The target is a DUF2642 domain-containing protein from Bacillaceae.

Target sequence: MGRHVEKKHNISCKGDCLCRILKKYIQSVVTIRTKSGDILMGELQRVTKDCCVNIIEQEMVTPFVSDRLTVIRCEDIESFSVELSV

Starting nanobody binder, numbered sequentially along the chain: QVQLQESGGGLVQPGGSLRLSCAASGSVSNINFAGWYRQAPGKQREPVAISYSNGITQYAEPVKGRFTISRDNAQNKVYLQMNSLKPEDTAVYYCWLREGGERDGSWGQGTQVTVSS

This is the structural model for those sequences.
């Protein structure tokens, strides 16, 4: 049973459970484990319509703390965690 | 707009300790990043310690094991415990905070720390 799939421009994040839940934590610090085993930590900036996740990572570099934008595809996320307030 | 006020600086002998405080006031929401920077005479301002809202901390190599950053979120305060102070630690220390969604954050006016015999 061979069938061609619809073009990428119709991709929606509403069907992705991780990214649908992740959207609730925009502007929070999140930790993401990728399927490749990488661990990413930063402030969640947004989840795009194209199912990408934008994270602002902080690095201590001289002379200032530097911001780095890291972009991950939703399909590459295995799990995430966020610290909830007490 | 967040306003920051440092306190706790002063003159201390080598080997001594100081605890710096930073009080945040104004319209304070979730503080995702908090930190301490320092600037010695003739040098550029450099990061010393950073605290993330999830409890993770980072330290510059020269201060690891001697300085501890901590937070009191209920009082919107950030602290820097400085132990085993050395003359090389002499600098103006600045508090820095950044709320979620902000790009630049807010700086305090600084407090002088002098380590001398």
């Amino acid at each position: 049973m061979g069938r061609h799939v619809e073009k990428k421009h119709n991709i929606s994040c509403k069907g992705d459970c991780l990214c649908r839940i992740l959207k609730k934590y925009i502007q929070s610090v999140v930790t993401i484990r990728t399927k490749s085993g990488d661990i990413l930590m930063g402030e969640l900036q947004r989840v795009t319509k194209d199912c990408c996740v934008n994270i602002i990572e902080q690095e201590m570099v001289t002379p200032f703390v530097s911001d780095r934008l890291t972009v991950i595809r939703c399909e590459d996320i295995e799990s995430f965690s966020v610290e909830l307030s007490v | 707009q967040v306003q920051l006020q440092e306190s706790g600086g002063g003159l201390v002998q080598p080997g001594g300790s100081l605890r710096l405080s930073c009080a945040a006031s104004g319209s304070v929401s979730n503080i995702n990043f908090a930190g301490w920077y320092r600037q010695a005479p003739g040098k550029q301002r450099e990061p010393v310690a950073i605290s993330y809202s999830n409890g993770i901390t980072q330290y510059a190599e020269p201060v690891k094991g001697r300085f501890t950053i901590s937070r009191d979120n209920a009082q919107n305060k950030v602290y820097l415990q400085m132990n085993s102070l050395k003359p090389e630690d002499t600098a103006v220390y600045y508090c820095w905070l950044r709320e979620g969604g902000e790009r630049d954050g807010s700086w305090g006016q600084g407090t002088q720390v002098t380590v001398s015999s």

Every structure and binding outcome here is a prediction drawn from a computed interface, not a measurement.

## Step 1: Position 33

Is the target predicted to be bound less tightly after F33->L in the binder's CDR1?

Result: Yes, less tightly. F33 rests against target E43 and Q58, and with leucine the binder has no reliable placement. The broad aromatic ring probably covers these side chains better than a smaller, branched group can. The starting design remains the incumbent, the best so far.

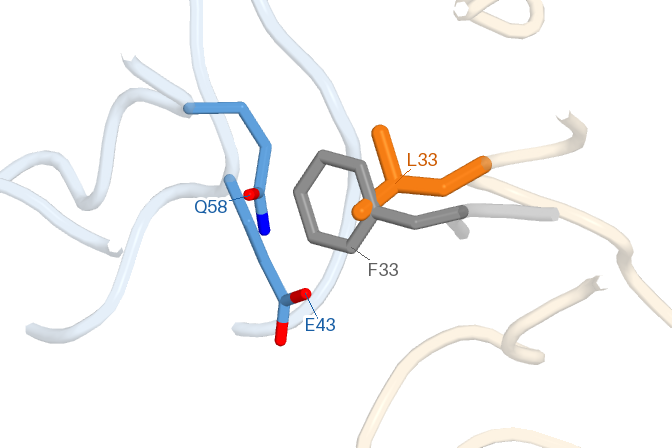
F33->L near target E43 and Q58, with the old side chain gray, the new one orange and target residues blue. Each close-up shows one of several predicted models, with close polar atoms joined by dashes; the text counts only contacts that most of the models share.

## Step 2: Positions 30, 98 and 101

Is combining N30->Q in CDR1 with R98->H and G101->L in CDR3 neutral for predicted binding?

Result: No, it's strongly detrimental. In the incumbent, N30 hydrogen-bonds to the backbone of target Q27, R98 forms a salt bridge with target D67, and the G101 backbone hydrogen-bonds to target E43. The variant docks uncertainly. Histidine is shorter than arginine and mostly uncharged, and leucine restricts a backbone that glycine leaves flexible, but their effects cannot be separated.

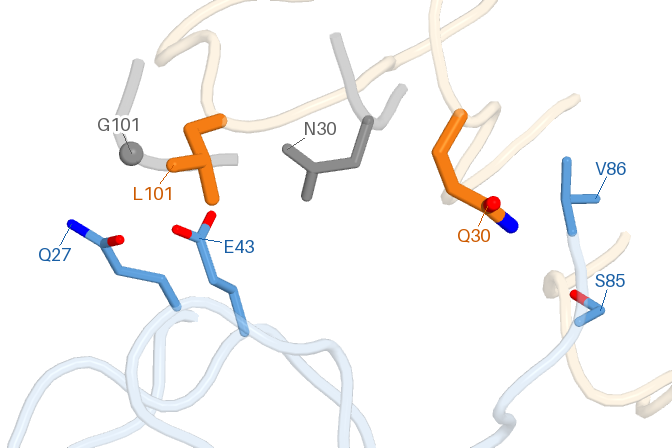
G101->L and N30->Q, with target Q27, E43, S85 and V86.

## Step 3: Positions 96 and 98

After W96->Y and R98->Q in CDR3, is the binder expected to attach better than before?

Result: No, it attaches far less well in the prediction, with no dependable pose. W96 only grazes target Q58, whereas R98 pairs with target D67. The lost charge is the likelier cause, though this pair alone cannot show it.

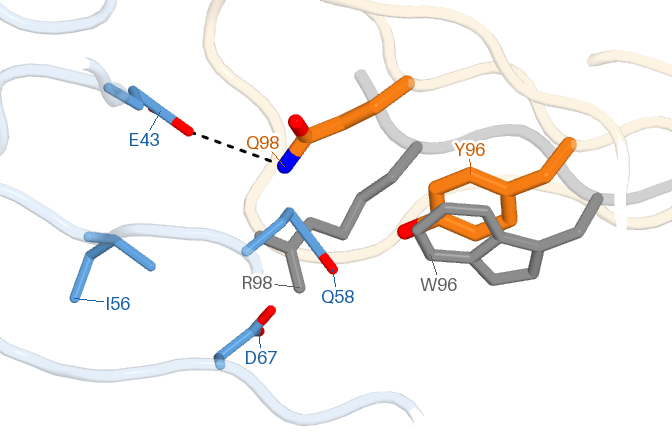
R98->Q and W96->Y, with target E43, I56, Q58 and D67.

## Step 4: Position 98

How does predicted affinity change with R98->Q alone?

Result: Predicted affinity falls sharply, and the binder's placement becomes uncertain. Glutamine can hydrogen-bond but cannot form arginine's salt bridge with target D67. This mutation is damaging without any change at W96, which suggests that the charge pair anchors CDR3.

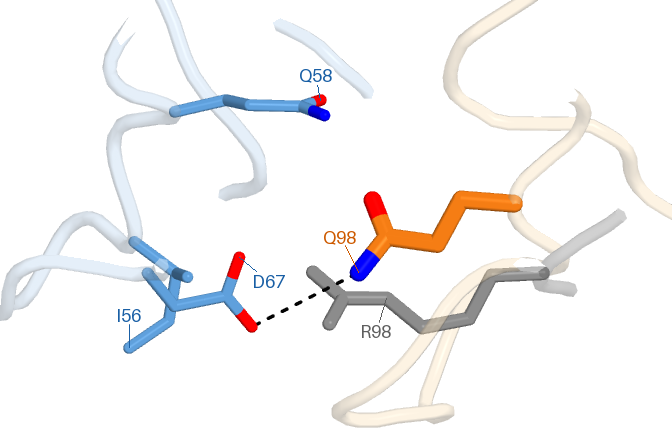
R98->Q, with target I56, Q58 and D67.

## Step 5: Positions 30 and 32

Will the modelled complex hold less tightly after N30->Q and N32->K in CDR1?

Result: Yes, much less tightly. Both asparagines hydrogen-bond to the backbone of target Q27, and N32 also lies against target V29 and hydrogen-bonds to target E43. No convincing arrangement emerges for the variant. Lysine might seem a natural partner for E43, but longer side chains may overshoot these close contacts.

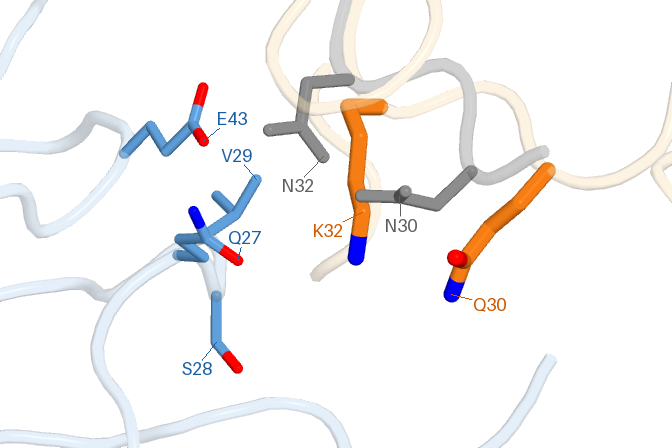
N32->K and N30->Q, with target Q27, S28, V29 and E43.

## Step 6: Position 52

Is Y52->V in CDR2 a neutral change as far as predicted binding goes?

Result: No, it's beneficial. Tyrosine contacts target M41 and hydrogen-bonds to the backbone of target Q58. Valine gives up that bond but sits against both V29 and M41 of the target, and this hydrophobic fit appears to more than compensate. The V52 design becomes the incumbent.

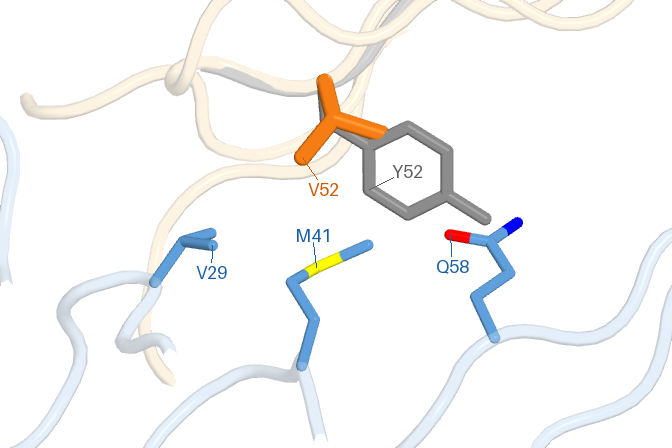
Y52->V, with target V29, M41 and Q58.

## Step 7: Positions 30, 54 and 100

Do N30->F in CDR1, N54->V in CDR2 and G100->E in CDR3 improve predicted attachment?

Result: No, the binder is predicted to attach less well. In the incumbent, N54 rests on target V29, N30 brushes target S28, and G100 lies at the edge of target Q27 and E43. The variant has no trustworthy pose. A glutamate near E43 could be repelled, although either of the other mutations may contribute.

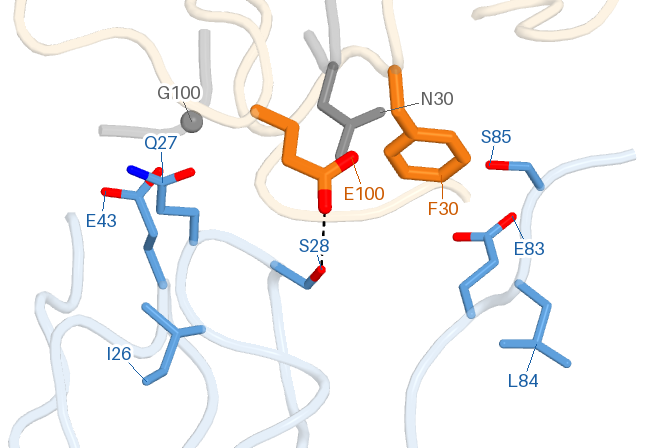
G100->E and N30->F, with target residues including Q27, S28, E43 and E83.

## Step 8: Positions 30, 52 and 98

What happens to predicted affinity with N30->R in CDR1, V52->Y in CDR2 and R98->N in CDR3?

Result: Predicted affinity drops steeply, and docking is unresolved. N30 has only a marginal contact with target S28, and tyrosine undoes step 6 beside target V29 and M41. Asparagine removes the charge facing target D67, so step 4 makes R98->N the leading suspect.

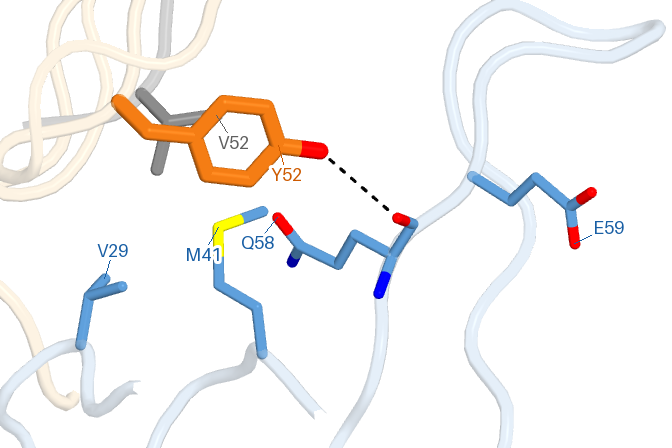
V52->Y, with target V29, M41, Q58 and E59.

## Step 9: Position 100

Is the target expected to be bound less tightly after G100->D in CDR3?

Result: Yes, far less tightly. Glycine makes only faint contact with target Q27 and E43, yet aspartate leaves the binder without a settled position. A negative charge beside E43 is a plausible cause, and would also fit the glutamate in step 7.

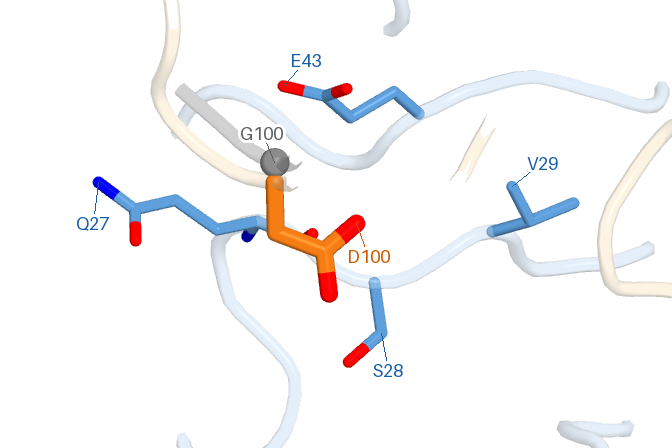
G100->D laid onto the incumbent's pose, with target Q27, S28, V29 and E43.

## Step 10: Positions 50 and 98

Are I50->L in CDR2 and R98->S in CDR3 together neutral for computed binding?

Result: No, they're highly detrimental. I50 nestles against target M60 and V65, and leucine keeps its hydrophobic character with different branching. Serine cannot replace the salt bridge from R98 to target D67. That loss could account for the variant's uncertain placement, so little is learned about leucine.

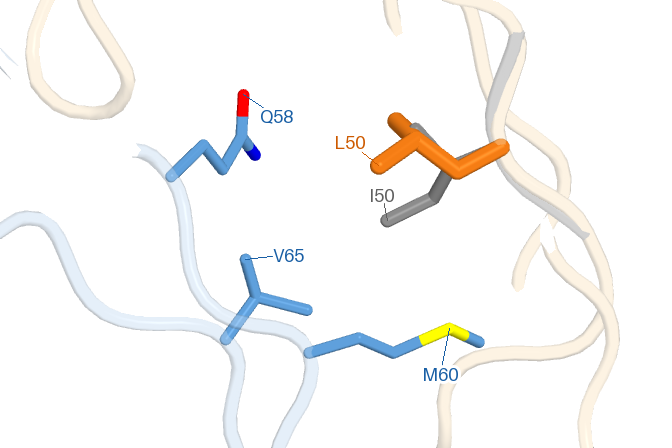
I50->L laid onto the incumbent's pose, with target Q58, M60 and V65.

## Step 11: Positions 33, 59 and 103

After F33->R in CDR1, Y59->D in CDR2 and R103->H in CDR3, is the binder predicted to attach better?

Result: No, much less well, and no clear binding mode is found. Y59 skims target M60, and R103 skims target Q45, I56 and D67. F33 has the firmer contact, with target E43 and Q58. Losing its ring may matter most, as step 1 suggests, even though arginine could in principle pair with E43.

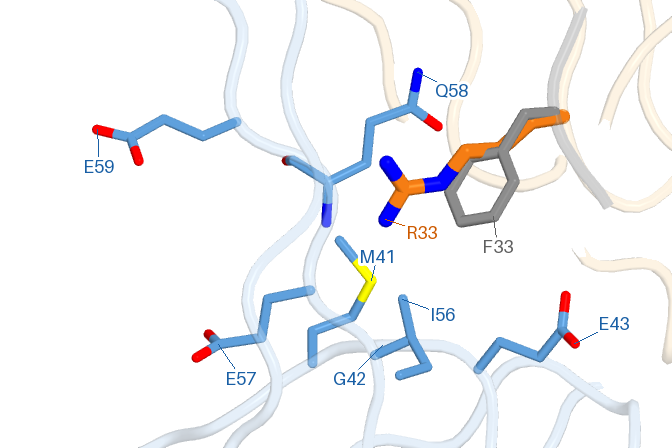
F33->R laid onto the incumbent's pose, with target residues including M41, G42, E43 and Q58.

## Step 12: Position 99

What change in predicted affinity results from E99->Q in CDR3?

Result: Predicted affinity holds about steady. Glutamate and glutamine both make only glancing contact with target E43, so the charge here seems to matter little. Binder V52 also loses its contact with target M41, with no evident net cost. The incumbent keeps E99.

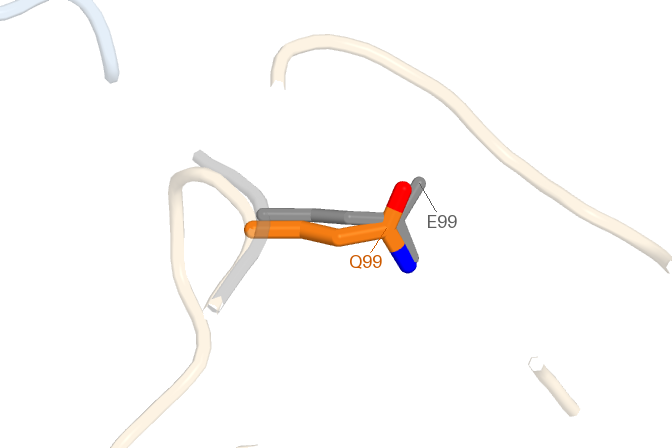
E99->Q, with no target residue close enough to be drawn.

## Step 13: Positions 52 and 105

Will predicted binding be less tight after V52->Y in CDR2 and G105->K in CDR3?

Result: No, it is tighter. Y52 trades valine's contact with target V29 for its old hydrogen bond to the target Q58 backbone, and still touches M41. G105 has no stable contact, whereas K105 hydrogen-bonds to target Q58, lies along V65 and forms a salt bridge with D67. Binder F33, Q44 and W96 also gain contacts with target G42, P63 and V65, respectively.

This new incumbent differs from the start only by G105->K, so the gain over the start belongs to lysine. Its hydrocarbon stem and charged tip appear well suited to a valine beside an aspartate.

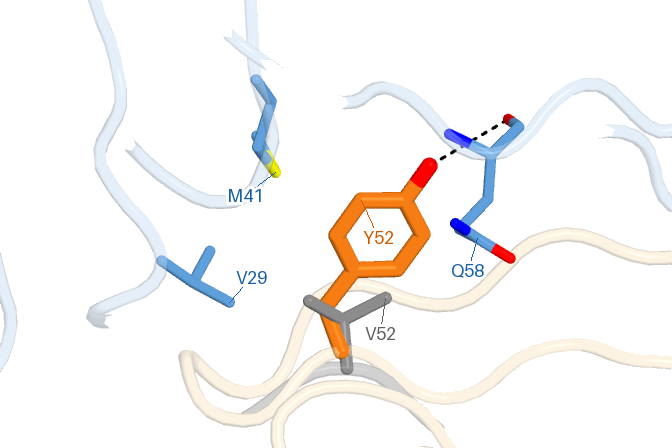
V52->Y, with target V29, M41 and Q58.

## Step 14: Positions 32 and 58

Is pairing the binder mutations N32->F in CDR1 and Q58->V in CDR2 neutral for predicted binding?

Result: No, it's very detrimental. F32 presses against target Q27, S28 and E43 but cannot make asparagine's hydrogen bonds to Q27 and E43. V58 turns a slight contact with target M60 into packing, and binder W96 meets target Q58. Meanwhile F33 leaves target V29, I50 leaves target V65, and Y52 loses its bond to the target backbone. The added packing seems a poor exchange for these losses, though neither mutation is tested alone.

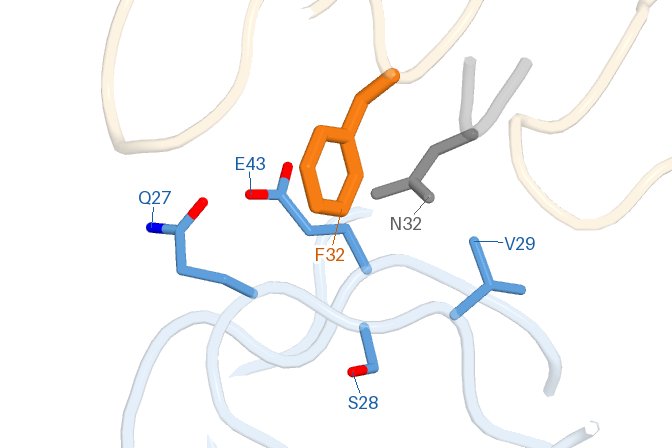
N32->F, with target Q27, S28, V29 and E43.

## Step 15: Position 52

Does Y52->R in CDR2 make the binder attach better in the model?

Result: No, predicted attachment is far weaker. Arginine keeps the hydrogen bond to the target Q58 backbone but loses contact with target M41, while binder Q58 settles against target M60. Since both tyrosine and valine are accommodated, this hydrophobic patch probably disfavors a charged side chain.

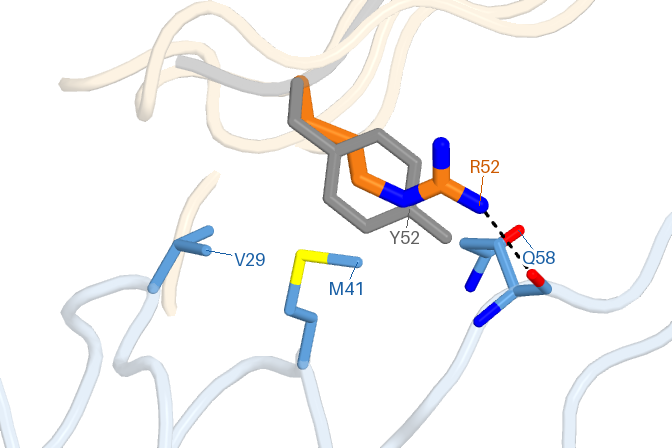
Y52->R, with target V29, M41 and Q58.

## Step 16: Positions 33 and 54

How does predicted affinity respond to F33->I in CDR1 and N54->P in CDR2?

Result: Predicted affinity falls a long way, with no reliable pose. In the incumbent, F33 spans target V29, G42, E43 and Q58, and N54 hydrogen-bonds to target T31 and touches E83. Isoleucine lacks the ring's breadth, while proline cannot make that side-chain bond and may distort the loop. Either could be responsible.

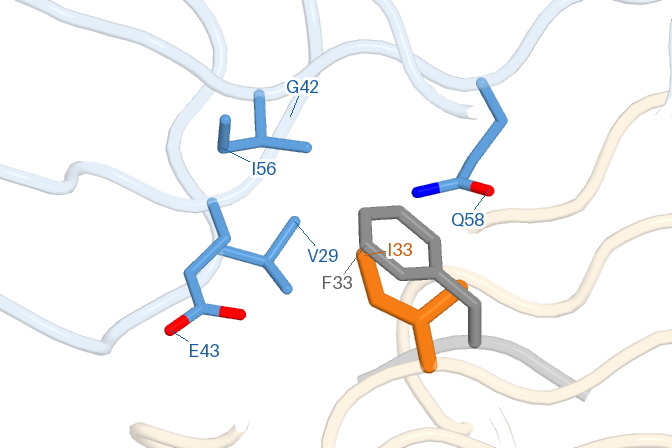
F33->I, with target V29, G42, E43, I56 and Q58.

## Step 17: Positions 32, 54 and 59

Is the target predicted to be held less tightly after N32->G in CDR1 with N54->D and Y59->K in CDR2?

Result: Yes, much less tightly, and the docking is doubtful. Glycine removes the side chain that links target Q27, V29 and E43. Aspartate puts a negative charge where N54 meets target T31 and the acidic E83. Y59 only skims target M60, so the other mutations look more suspect.

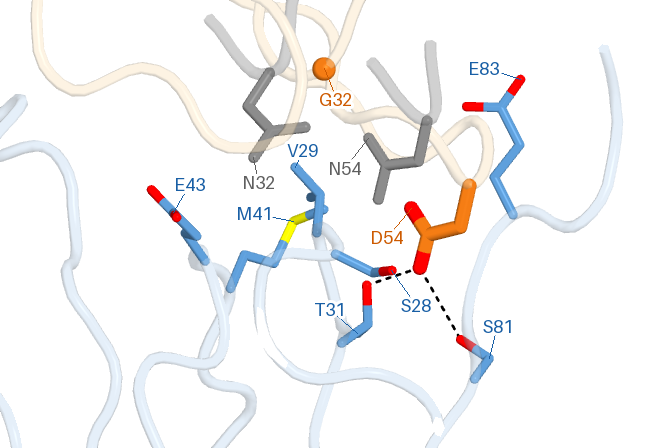
N54->D and N32->G, with target residues including V29, T31, E43 and E83.

## Step 18: Position 103

Is R103->K in CDR3 a neutral change for modelled binding?

Result: No, it's beneficial. Arginine grazes target D67, while lysine keeps the positive charge but makes no lasting contact. Binder N54 also loses its hydrogen bond to target T31. The contacts do not explain the gain. K103 is carried into the new incumbent.

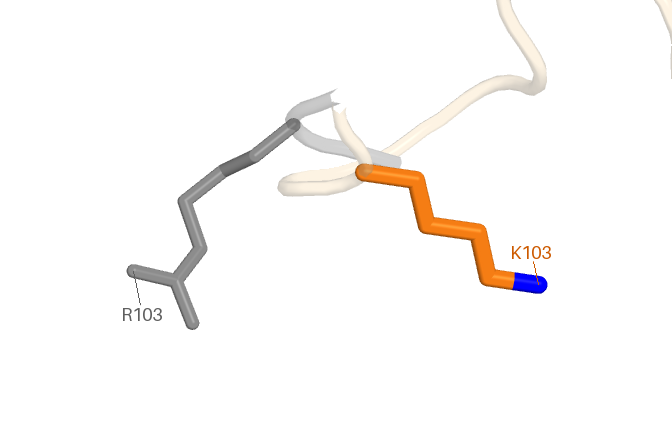
R103->K, with no target residue close enough to be drawn.

## Step 19: Positions 56, 59 and 100

After I56->V and Y59->F in the binder's CDR2 and G100->A in CDR3, is it expected to attach better than before?

Result: Yes, it is predicted to attach better. V56 retains isoleucine's contact with target M41. F59 still brushes target M60, and A100 still brushes target Q27 and E43, without the charge aspartate brings. Framework residue P47 gains a contact with target T62. These conservative mutations may refine the fit, but none can be credited individually. All are kept.

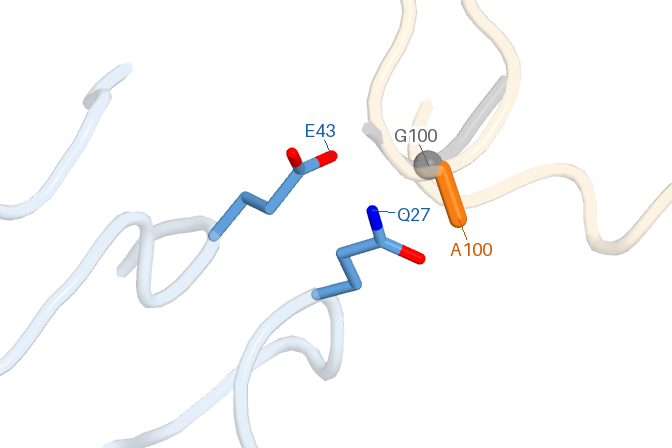
G100->A, with target Q27 and E43.

## What the predictions favor

The best design is the incumbent from step 19, carrying I56->V, Y59->F, G100->A, R103->K and G105->K. Its predicted binding is far better than the start's, and its modelled interface is moderately confident.

Final sequence: QVQLQESGGGLVQPGGSLRLSCAASGSVSNINFAGWYRQAPGKQREPVAISYSNGVTQFAEPVKGRFTISRDNAQNKVYLQMNSLKPEDTAVYYCWLREAGEKDKSWGQGTQVTVSS

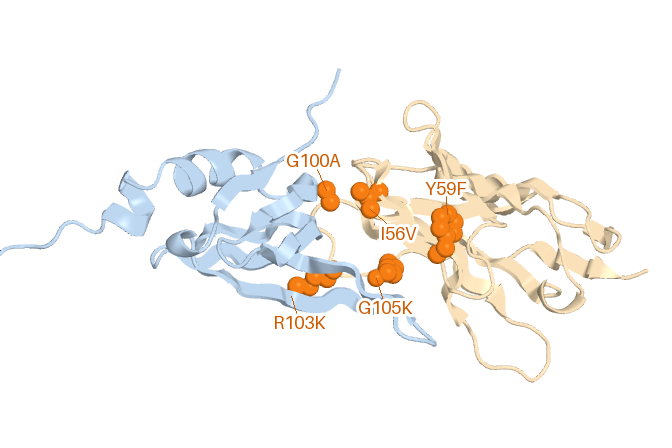
The final complex, with the target pale blue, the binder pale orange and side chains that differ from the start as orange spheres.

The predictions favor long, positively charged side chains facing the target's acidic residues. Binder R98 forms salt bridges with target D67 and, in the final design, E43. K105 also pairs with D67 while reaching target Q58 and V65.

In CDR1, they favor the aromatic F33 across target V29, G42, E43 and Q58. The small, polar N32 hydrogen-bonds to the target Q27 backbone and to E43, which the binder's G101 backbone also engages. N32 is only ever replaced alongside other mutations, so its case is less certain.

Nonpolar contacts supply most of the rest. Binder Y52 and V56 meet target M41, I50 covers target M60 and V65, and W96 adds to V65. Framework Q44, R45 and P47 lie against the target's stretch from M60 to F64.

The predictions argue against removing the charge at binder position 98, giving up the ring at 33, putting arginine at 52 or placing an acidic residue at 100. Position 100 appears best kept small and uncharged, as glycine or alanine.